# Mutating a helical minibinder against ferredoxin III

This site on ferredoxin III from Pseudomonadota posed a problem of mixed chemistry. Positively charged arginine and lysine side chains lay among nonpolar residues and cysteine-bearing loops, so a binder had to cover oily surface while accommodating groups that prefer water.

Target sequence: MQTQTRDGRAWTPDYLLAIDARVCIGCGRCYKVCGRGVMTLMGVTDEDELVDPDEDDIERKVMALVDAGACIGCGACARVCPTNCQRHGAA

Starting binder, 92 residues: GSERERVRELINIGVKLIDKSIKDLDLDKDMKDILNEFKEMLQEAESLFEADMKMIALYEMLEKNVIYEESKKDKEARELYKFLEDYVKALQ

Backbone model:
């Protein structure tokens, strides 16, 4: 939902566009606040690849964007994230 | 204007429901912190559409994390939750 308010005024949605895996600490707060399944926990390998968090060879866990189309731009994930790992925007 | 009054009414309903959730339910600290941040975000809404989208987000977050059906001590919270549910379903 990106276009306009019901009264025709511009709504500027705050869509989650990216999560920087190098900065994210894997805390899961964004996952808790988002009821739409936009992001999920993933593992990061020593080669910086995102994999299933249950893989044997991961170095750490982070949140990853997995369903951008489900985002409605409410901005809640930005409010609860303890780092600056998330990028948001209108498109 | 009357839109601002409607927005304020919706936000107040959401704020009250969050406050009662924090007061009446046995939520861990992390969930309480998330709810307080959500409450602040709700209060920033300036248009009816923005408020509607935030009410959708609120309902879905509460459905995921907060259980109201067993709160026998707080009829008001159950009524606020029912309003939110009905409101959100009417938007969709």
């Amino acid at each position: 939902m990106q276009t306009q308010t019901r009264d025709g005024r511009a709504w500027t949605p705050d869509y989650l566009l990216a999560i920087d895996a190098r900065v994210c600490i894997g805390c899961g707060r964004c996952y808790k606040v988002c009821g739409r399944g936009v992001m999920t926990l993933m593992g990061v390998t020593d080669e910086d690849e995102l994999v299933d968090p249950d893989e044997d060879d991961i170095e750490r866990k982070v949140m990853a964007l997995v369903d951008a189309g489900a985002c409605i731009g409410c901005g809640a994930c930005a409010r609860v994230c303890p780092t600056n790992c998330q990028r948001h925007g209108a498109a | 204007g009357s839109e601002r009054e409607r927005v304020r009414e919706l936000i107040n309903i959401g704020v009250k429901l969050i406050d009662k959730s924090i007061k009446d339910l046995d939520l861990d600290k992390d969930m309480k912190d998330i709810l307080n941040e959500f409450k602040e975000m709700l209060q920033e809404a300036e248009s009816l559409f923005e408020a509607d989208m935030k009410m959708i987000a609120l309902y879905e977050m509460l459905e995921k994390n907060v259980i109201y059906e067993e709160s026998k001590k707080d009829k008001e919270a159950r009524e606020l939750y029912k309003f939110l549910e009905d409101y959100v379903k009417a938007l969709q």

All structures and binding outcomes here were computational estimates, and none was measured. Each trial mutated the best design so far, called the parent, and was compared with it. Mutations were always in the binder, and residues of ferredoxin are marked as the target's.

## Trial 1: E37Y

E37Y, in helix 2, was far inferior to the parent by the score. The glutamate had formed a salt bridge with target R79, whereas tyrosine rested against target R79 and V80. Binder I34 also lost contact with target R29 and V80. The ring probably could not make up for the missing charge pair.

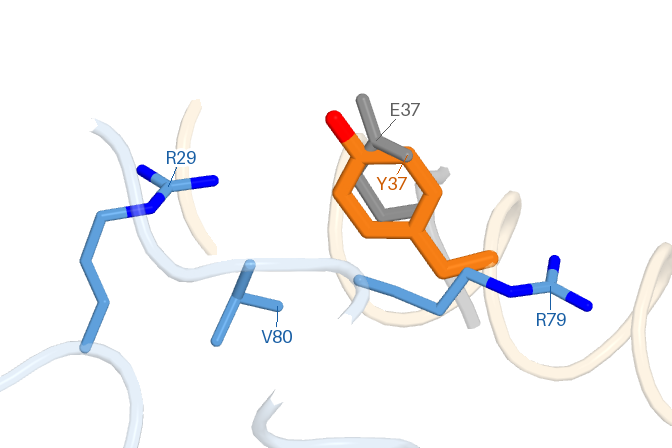
E37Y is shown with target R29, R79 and V80, with the old side chain gray, the new one orange and target residues blue. Here and below, any dashes link polar atoms that lie close in one sampled model; the text follows the consensus of the predictions, so the two can differ.

## Trial 2: E60I

The helix 3 mutation E60I was expected to hurt binding greatly. Isoleucine still touched target G35 but could not keep the salt bridge to target R36 in the same loop. Binder K64 also lost its hydrogen bonds to the backbone of target Y31 and C34, suggesting a wider disturbance of polar contacts.

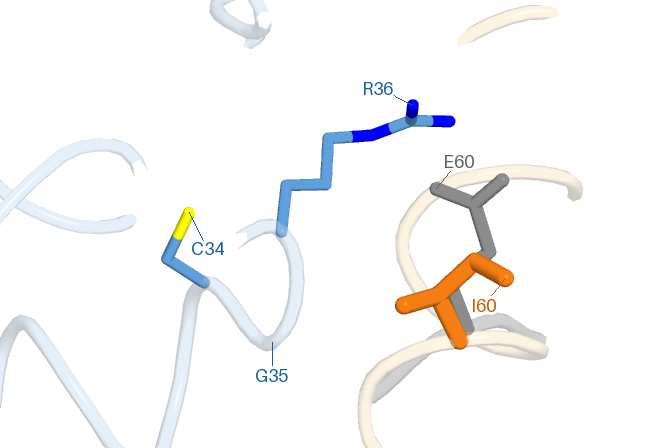
E60I is shown beside target C34, G35 and R36.

## Trial 3: E60R

With E60R, the design was much less likely to bind, by the model. Contact with target G35 survived, but a positive charge now sat near target R36, and the binder shifted. Together with E60I, this suggested that position 60 needed a negative charge as well as contact with the loop.

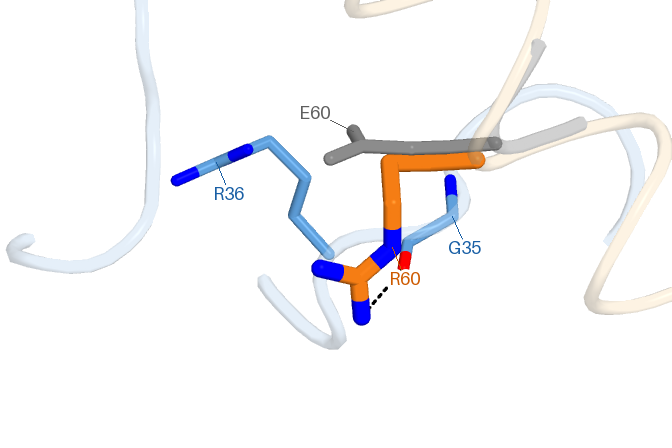
E60R appears with target G35 and R36.

## Trial 4: E37Q and D52Y

Pairing E37Q in helix 2 with D52Y in helix 3 gave a far inferior design by the score. E37 had formed a salt bridge with target R79, and D52 with target R6. The variant docked differently, with Q37 hydrogen bonding to target R36 and touching target I72, while Y52 found no consistent partner. Lost charge pairing may have let the binder move, but neither mutation could be blamed alone.

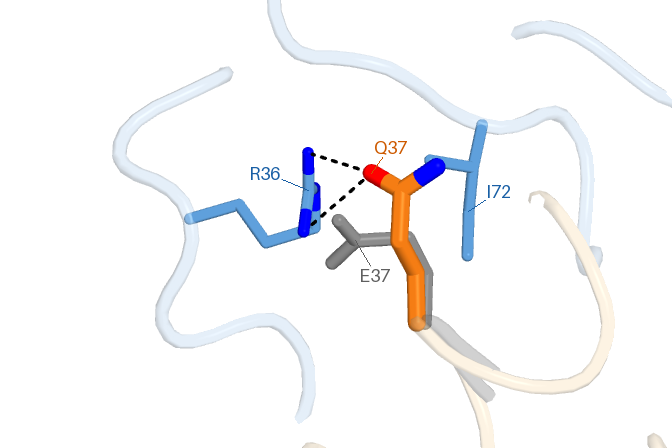
E37Q is shown with target R36 and I72, with the old binder laid onto the new pose.

## Trial 5: M61E

By the model, M61E made binding much less likely. The helix 3 methionine had lain against target V33, and the variant could not be placed reliably on the target. A plausible reason was the cost of stripping water from a carboxylate to set it against a nonpolar side chain.

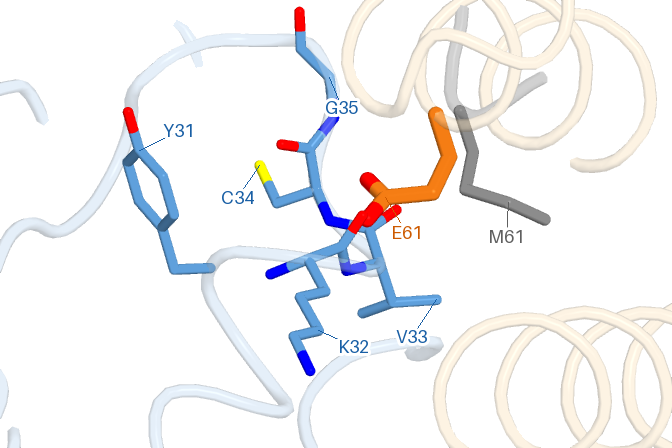
M61E is shown near target Y31, K32, V33, C34 and G35, with the variant laid onto the parent's pose.

## Trial 6: K64L

K64L, in helix 3, was expected to hurt. Lysine had leaned on target Y31 and hydrogen bonded to the backbone of target Y31 and C34. Leucine touched target K32 instead. Its side chain cannot donate hydrogen bonds, which probably accounted for the decline.

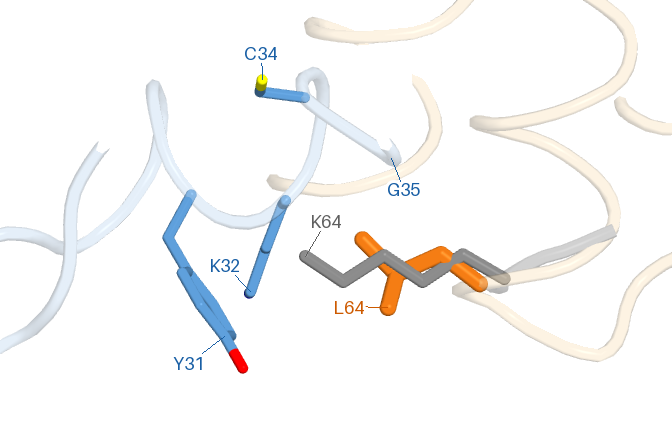
K64L appears beside target Y31, K32, C34 and G35.

## Trial 7: I34V and F49K

The combination of I34V and F49K was far inferior by the score. In helix 2, I34 had nestled among target R29, K32, V33 and V80, while the smaller valine met target R29 and P82. In helix 3, position 49 exchanged contact with target M1 and W11 for a salt bridge to target D48. The binder shifted, separating its E37 and E40 from target R79. The new charge pair apparently did not repay these losses, though the mutations' separate effects were unknown.

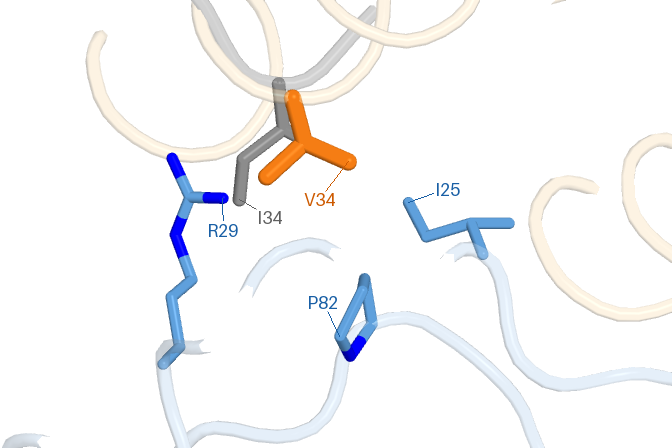
I34V is shown with target I25, R29 and P82, with the old binder laid onto the new pose.

## Trial 8: E3Y and I34D

Together, E3Y and I34D were expected to hurt severely. E3, in helix 1, had paired with target R9 while lying near the like charge of target D7. No dependable binding arrangement emerged for the variant. Aspartate at 34 probably suited target V33 and V80 poorly, although E3Y may also have contributed.

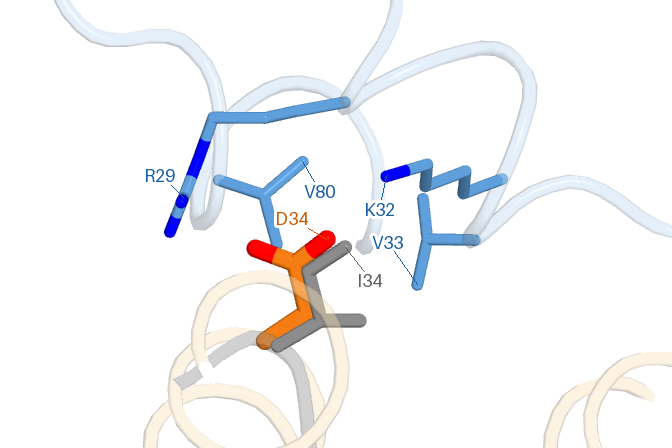
I34D is shown with target R29, K32, V33 and V80, with the variant laid onto the parent's pose.

## Trial 9: D30N and E40Y

A variant carrying D30N and E40Y, both in helix 2, was much less likely to bind, by the model. D30 had formed salt bridges with target R29 and K32, and E40 with target R79. The binder settled in a different pose, where N30 only grazed target W11 and Y40 made no lasting contact. One or both acids had probably helped orient the helix.

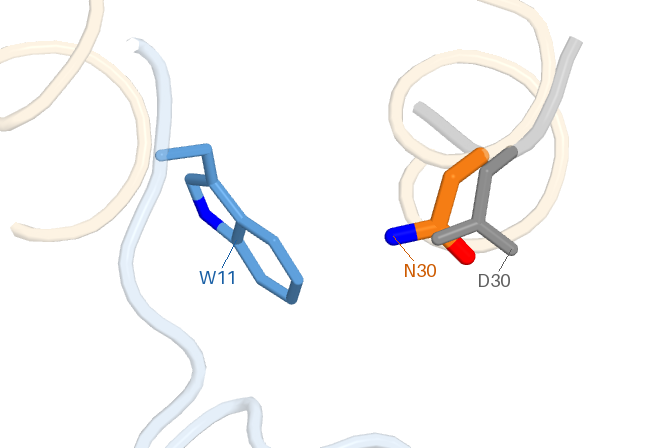
D30N is shown near target W11, with the old binder laid onto the new pose.

## Trial 10: D33A and E50Y

D33A in helix 2 with E50Y in helix 3 proved far inferior by the score. Before and after, position 33 only brushed target R29, and position 50 lay against target W11. Binder M53 and K54 gained contacts with target C74, while binder M41 lost touch with target G75. These changes did not explain so large a decline.

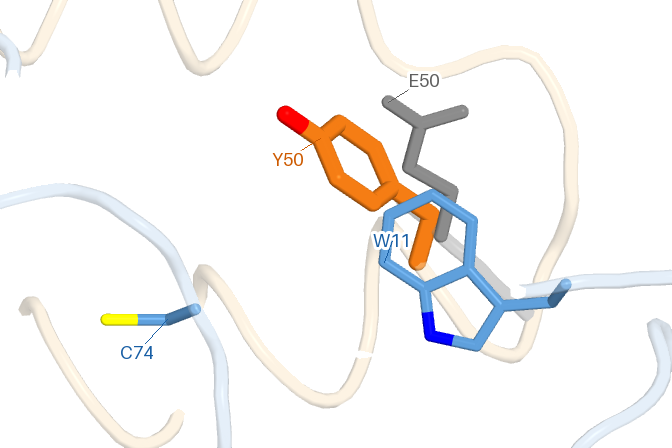
E50Y appears with target W11 and C74.

## Trial 11: K64H

K64H was about level with the parent by the score and was not kept. Histidine retained the backbone hydrogen bond to target Y31, lost that to target C34, and touched target Y31, K32 and G35. The contrast with leucine suggested that hydrogen bonding mattered more here than lysine itself.

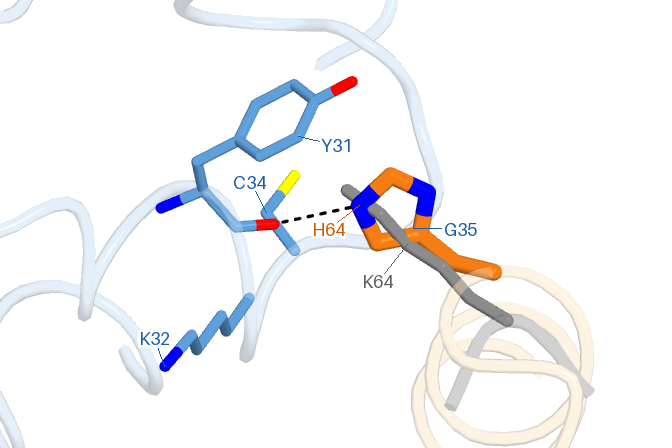
K64H is shown beside target Y31, K32, C34 and G35.

## Trial 12: F49Y

F49Y was expected to help, and this variant replaced the starting design as the parent. The helix 3 ring stayed against target W11 and now touched target R9 instead of target M1. Tyrosine may have preserved aromatic contact while offering a polar tip better suited to the arginine's surroundings.

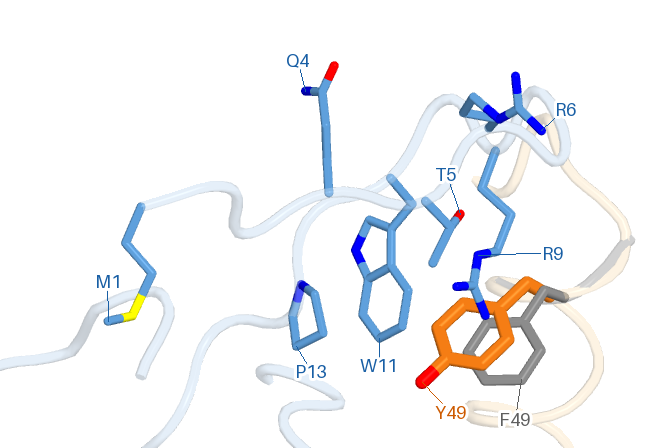
F49Y is shown among target residues including M1, R9, W11 and P13.

## Trial 13: M53H and E60D

Adding M53H and E60D in helix 3 made the design superior by the score, and both were carried forward with F49Y. Histidine kept methionine's contacts with target W11 and I72 and also reached target P13, as binder Y49 now did. The shorter acid at 60 preserved the salt bridge to target R36 and lay against that residue as well as target G35. A closer fit to these loops may have helped, but neither mutation was tested alone.

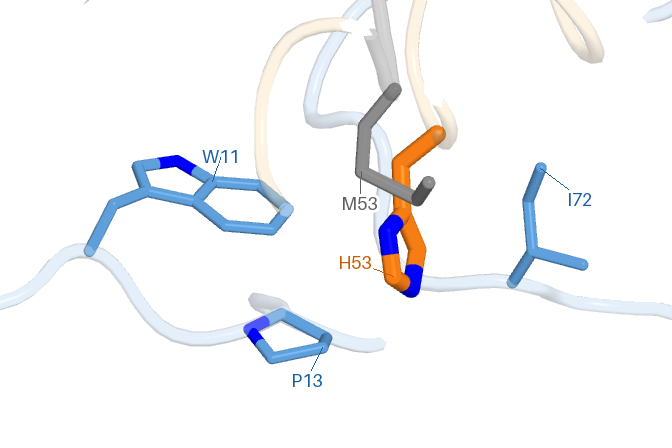
M53H appears with target W11, P13 and I72.

## Trial 14: E44P and E50N

E44P and E50N left the design much less likely to bind than the new parent, by the model. Position 44 lost its salt bridge to target R79, while N50 remained against target W11. Binder I34 parted from target V80, and binder H53 from target P13. Proline, which lacks a backbone amide hydrogen, may have distorted helix 2, but a cost from E50N could not be excluded.

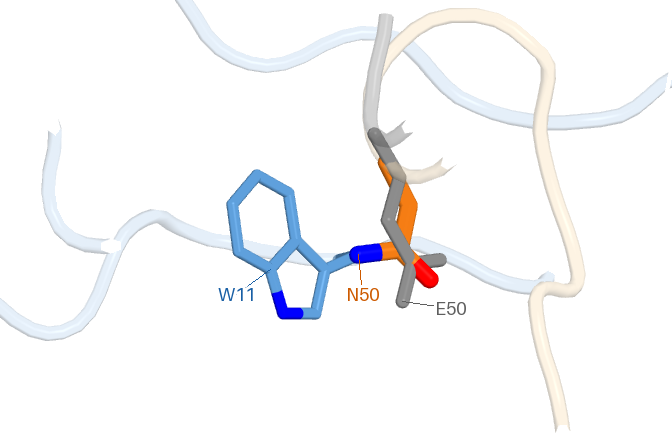
E50N is shown beside target W11.

## Trial 15: E37F and H53Y

By the score, E37F with H53Y was inferior to the parent. Y53 kept histidine's contacts with target W11, P13 and I72. F37 touched target R79 and V80 without the former salt bridge, although binder D33 gained one to target R29. Losing the acid at 37 was the likelier cause, given the result for E37Y alone.

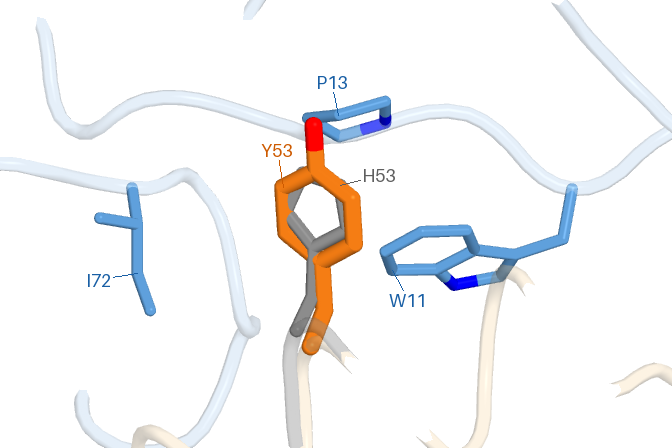
H53Y appears with target W11, P13 and I72.

## Trial 16: S47Q and M61L

S47Q and M61L were jointly expected to hurt. S47, in a binder loop, had no regular target partner, whereas glutamine hydrogen bonded to the backbone of target R9 and W11 and touched target A10 and W11. L61 met target V33, as methionine had. The contacts gave no clear reason for the decline.

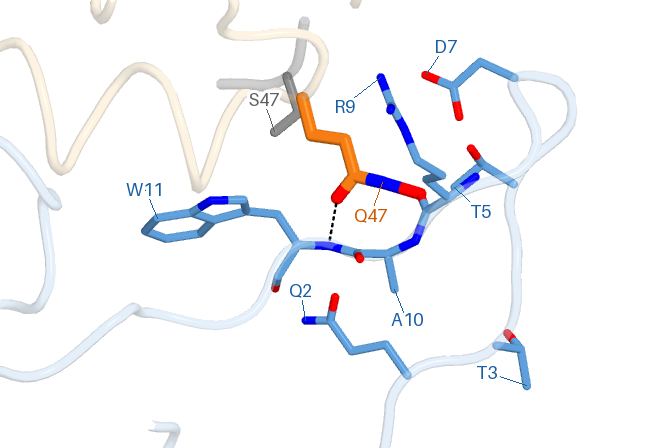
S47Q is shown among target residues including R9, A10 and W11.

## The design with F49Y, M53H and E60D

The best design came from trial 13 and carried F49Y, M53H and E60D. It was far superior to the start by the score, and its interface was predicted with confidence.

Final sequence: GSERERVRELINIGVKLIDKSIKDLDLDKDMKDILNEFKEMLQEAESLYEADHKMIALYDMLEKNVIYEESKKDKEARELYKFLEDYVKALQ

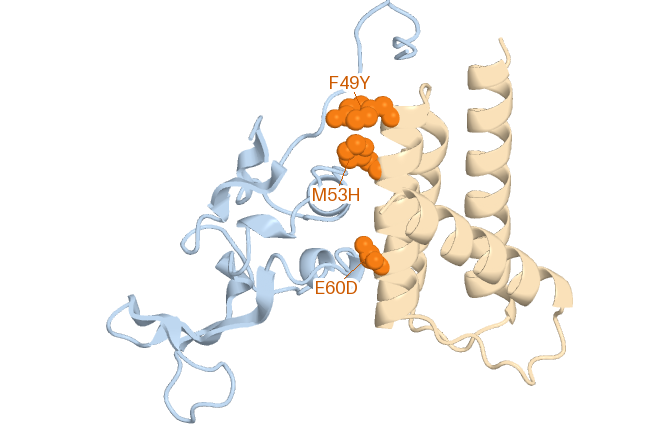
The whole final complex is shown with the target pale blue, the binder pale orange and side chains that differ from the start as orange spheres.

## What this target wanted from a binder

The predictions favored acids facing the target's basic residues: binder D30 at target R29 and K32, binder E37, E40 and E44 at target R79, and binder D60 at target R36. Single mutations supported this most directly at positions 37 and 60.

Among these charges, the favored design kept nonpolar I34 and M61 against target V33, F38 and M41 against target A76, and I56 and A57 against target I72 and C74, respectively. Polar aromatic rings, Y49 and H53, covered target W11 and P13, with firmer evidence for the tyrosine. Binder position 64 was best served by a side chain able to hydrogen bond to the target backbone, either lysine or histidine.

The predictions argued against neutralizing or reversing the paired acids, placing an acid at 61, or using leucine at 64. Less certainly, because these came in double mutants, they disfavored replacing binder I34 or E50, putting lysine at 49, and introducing proline into helix 2.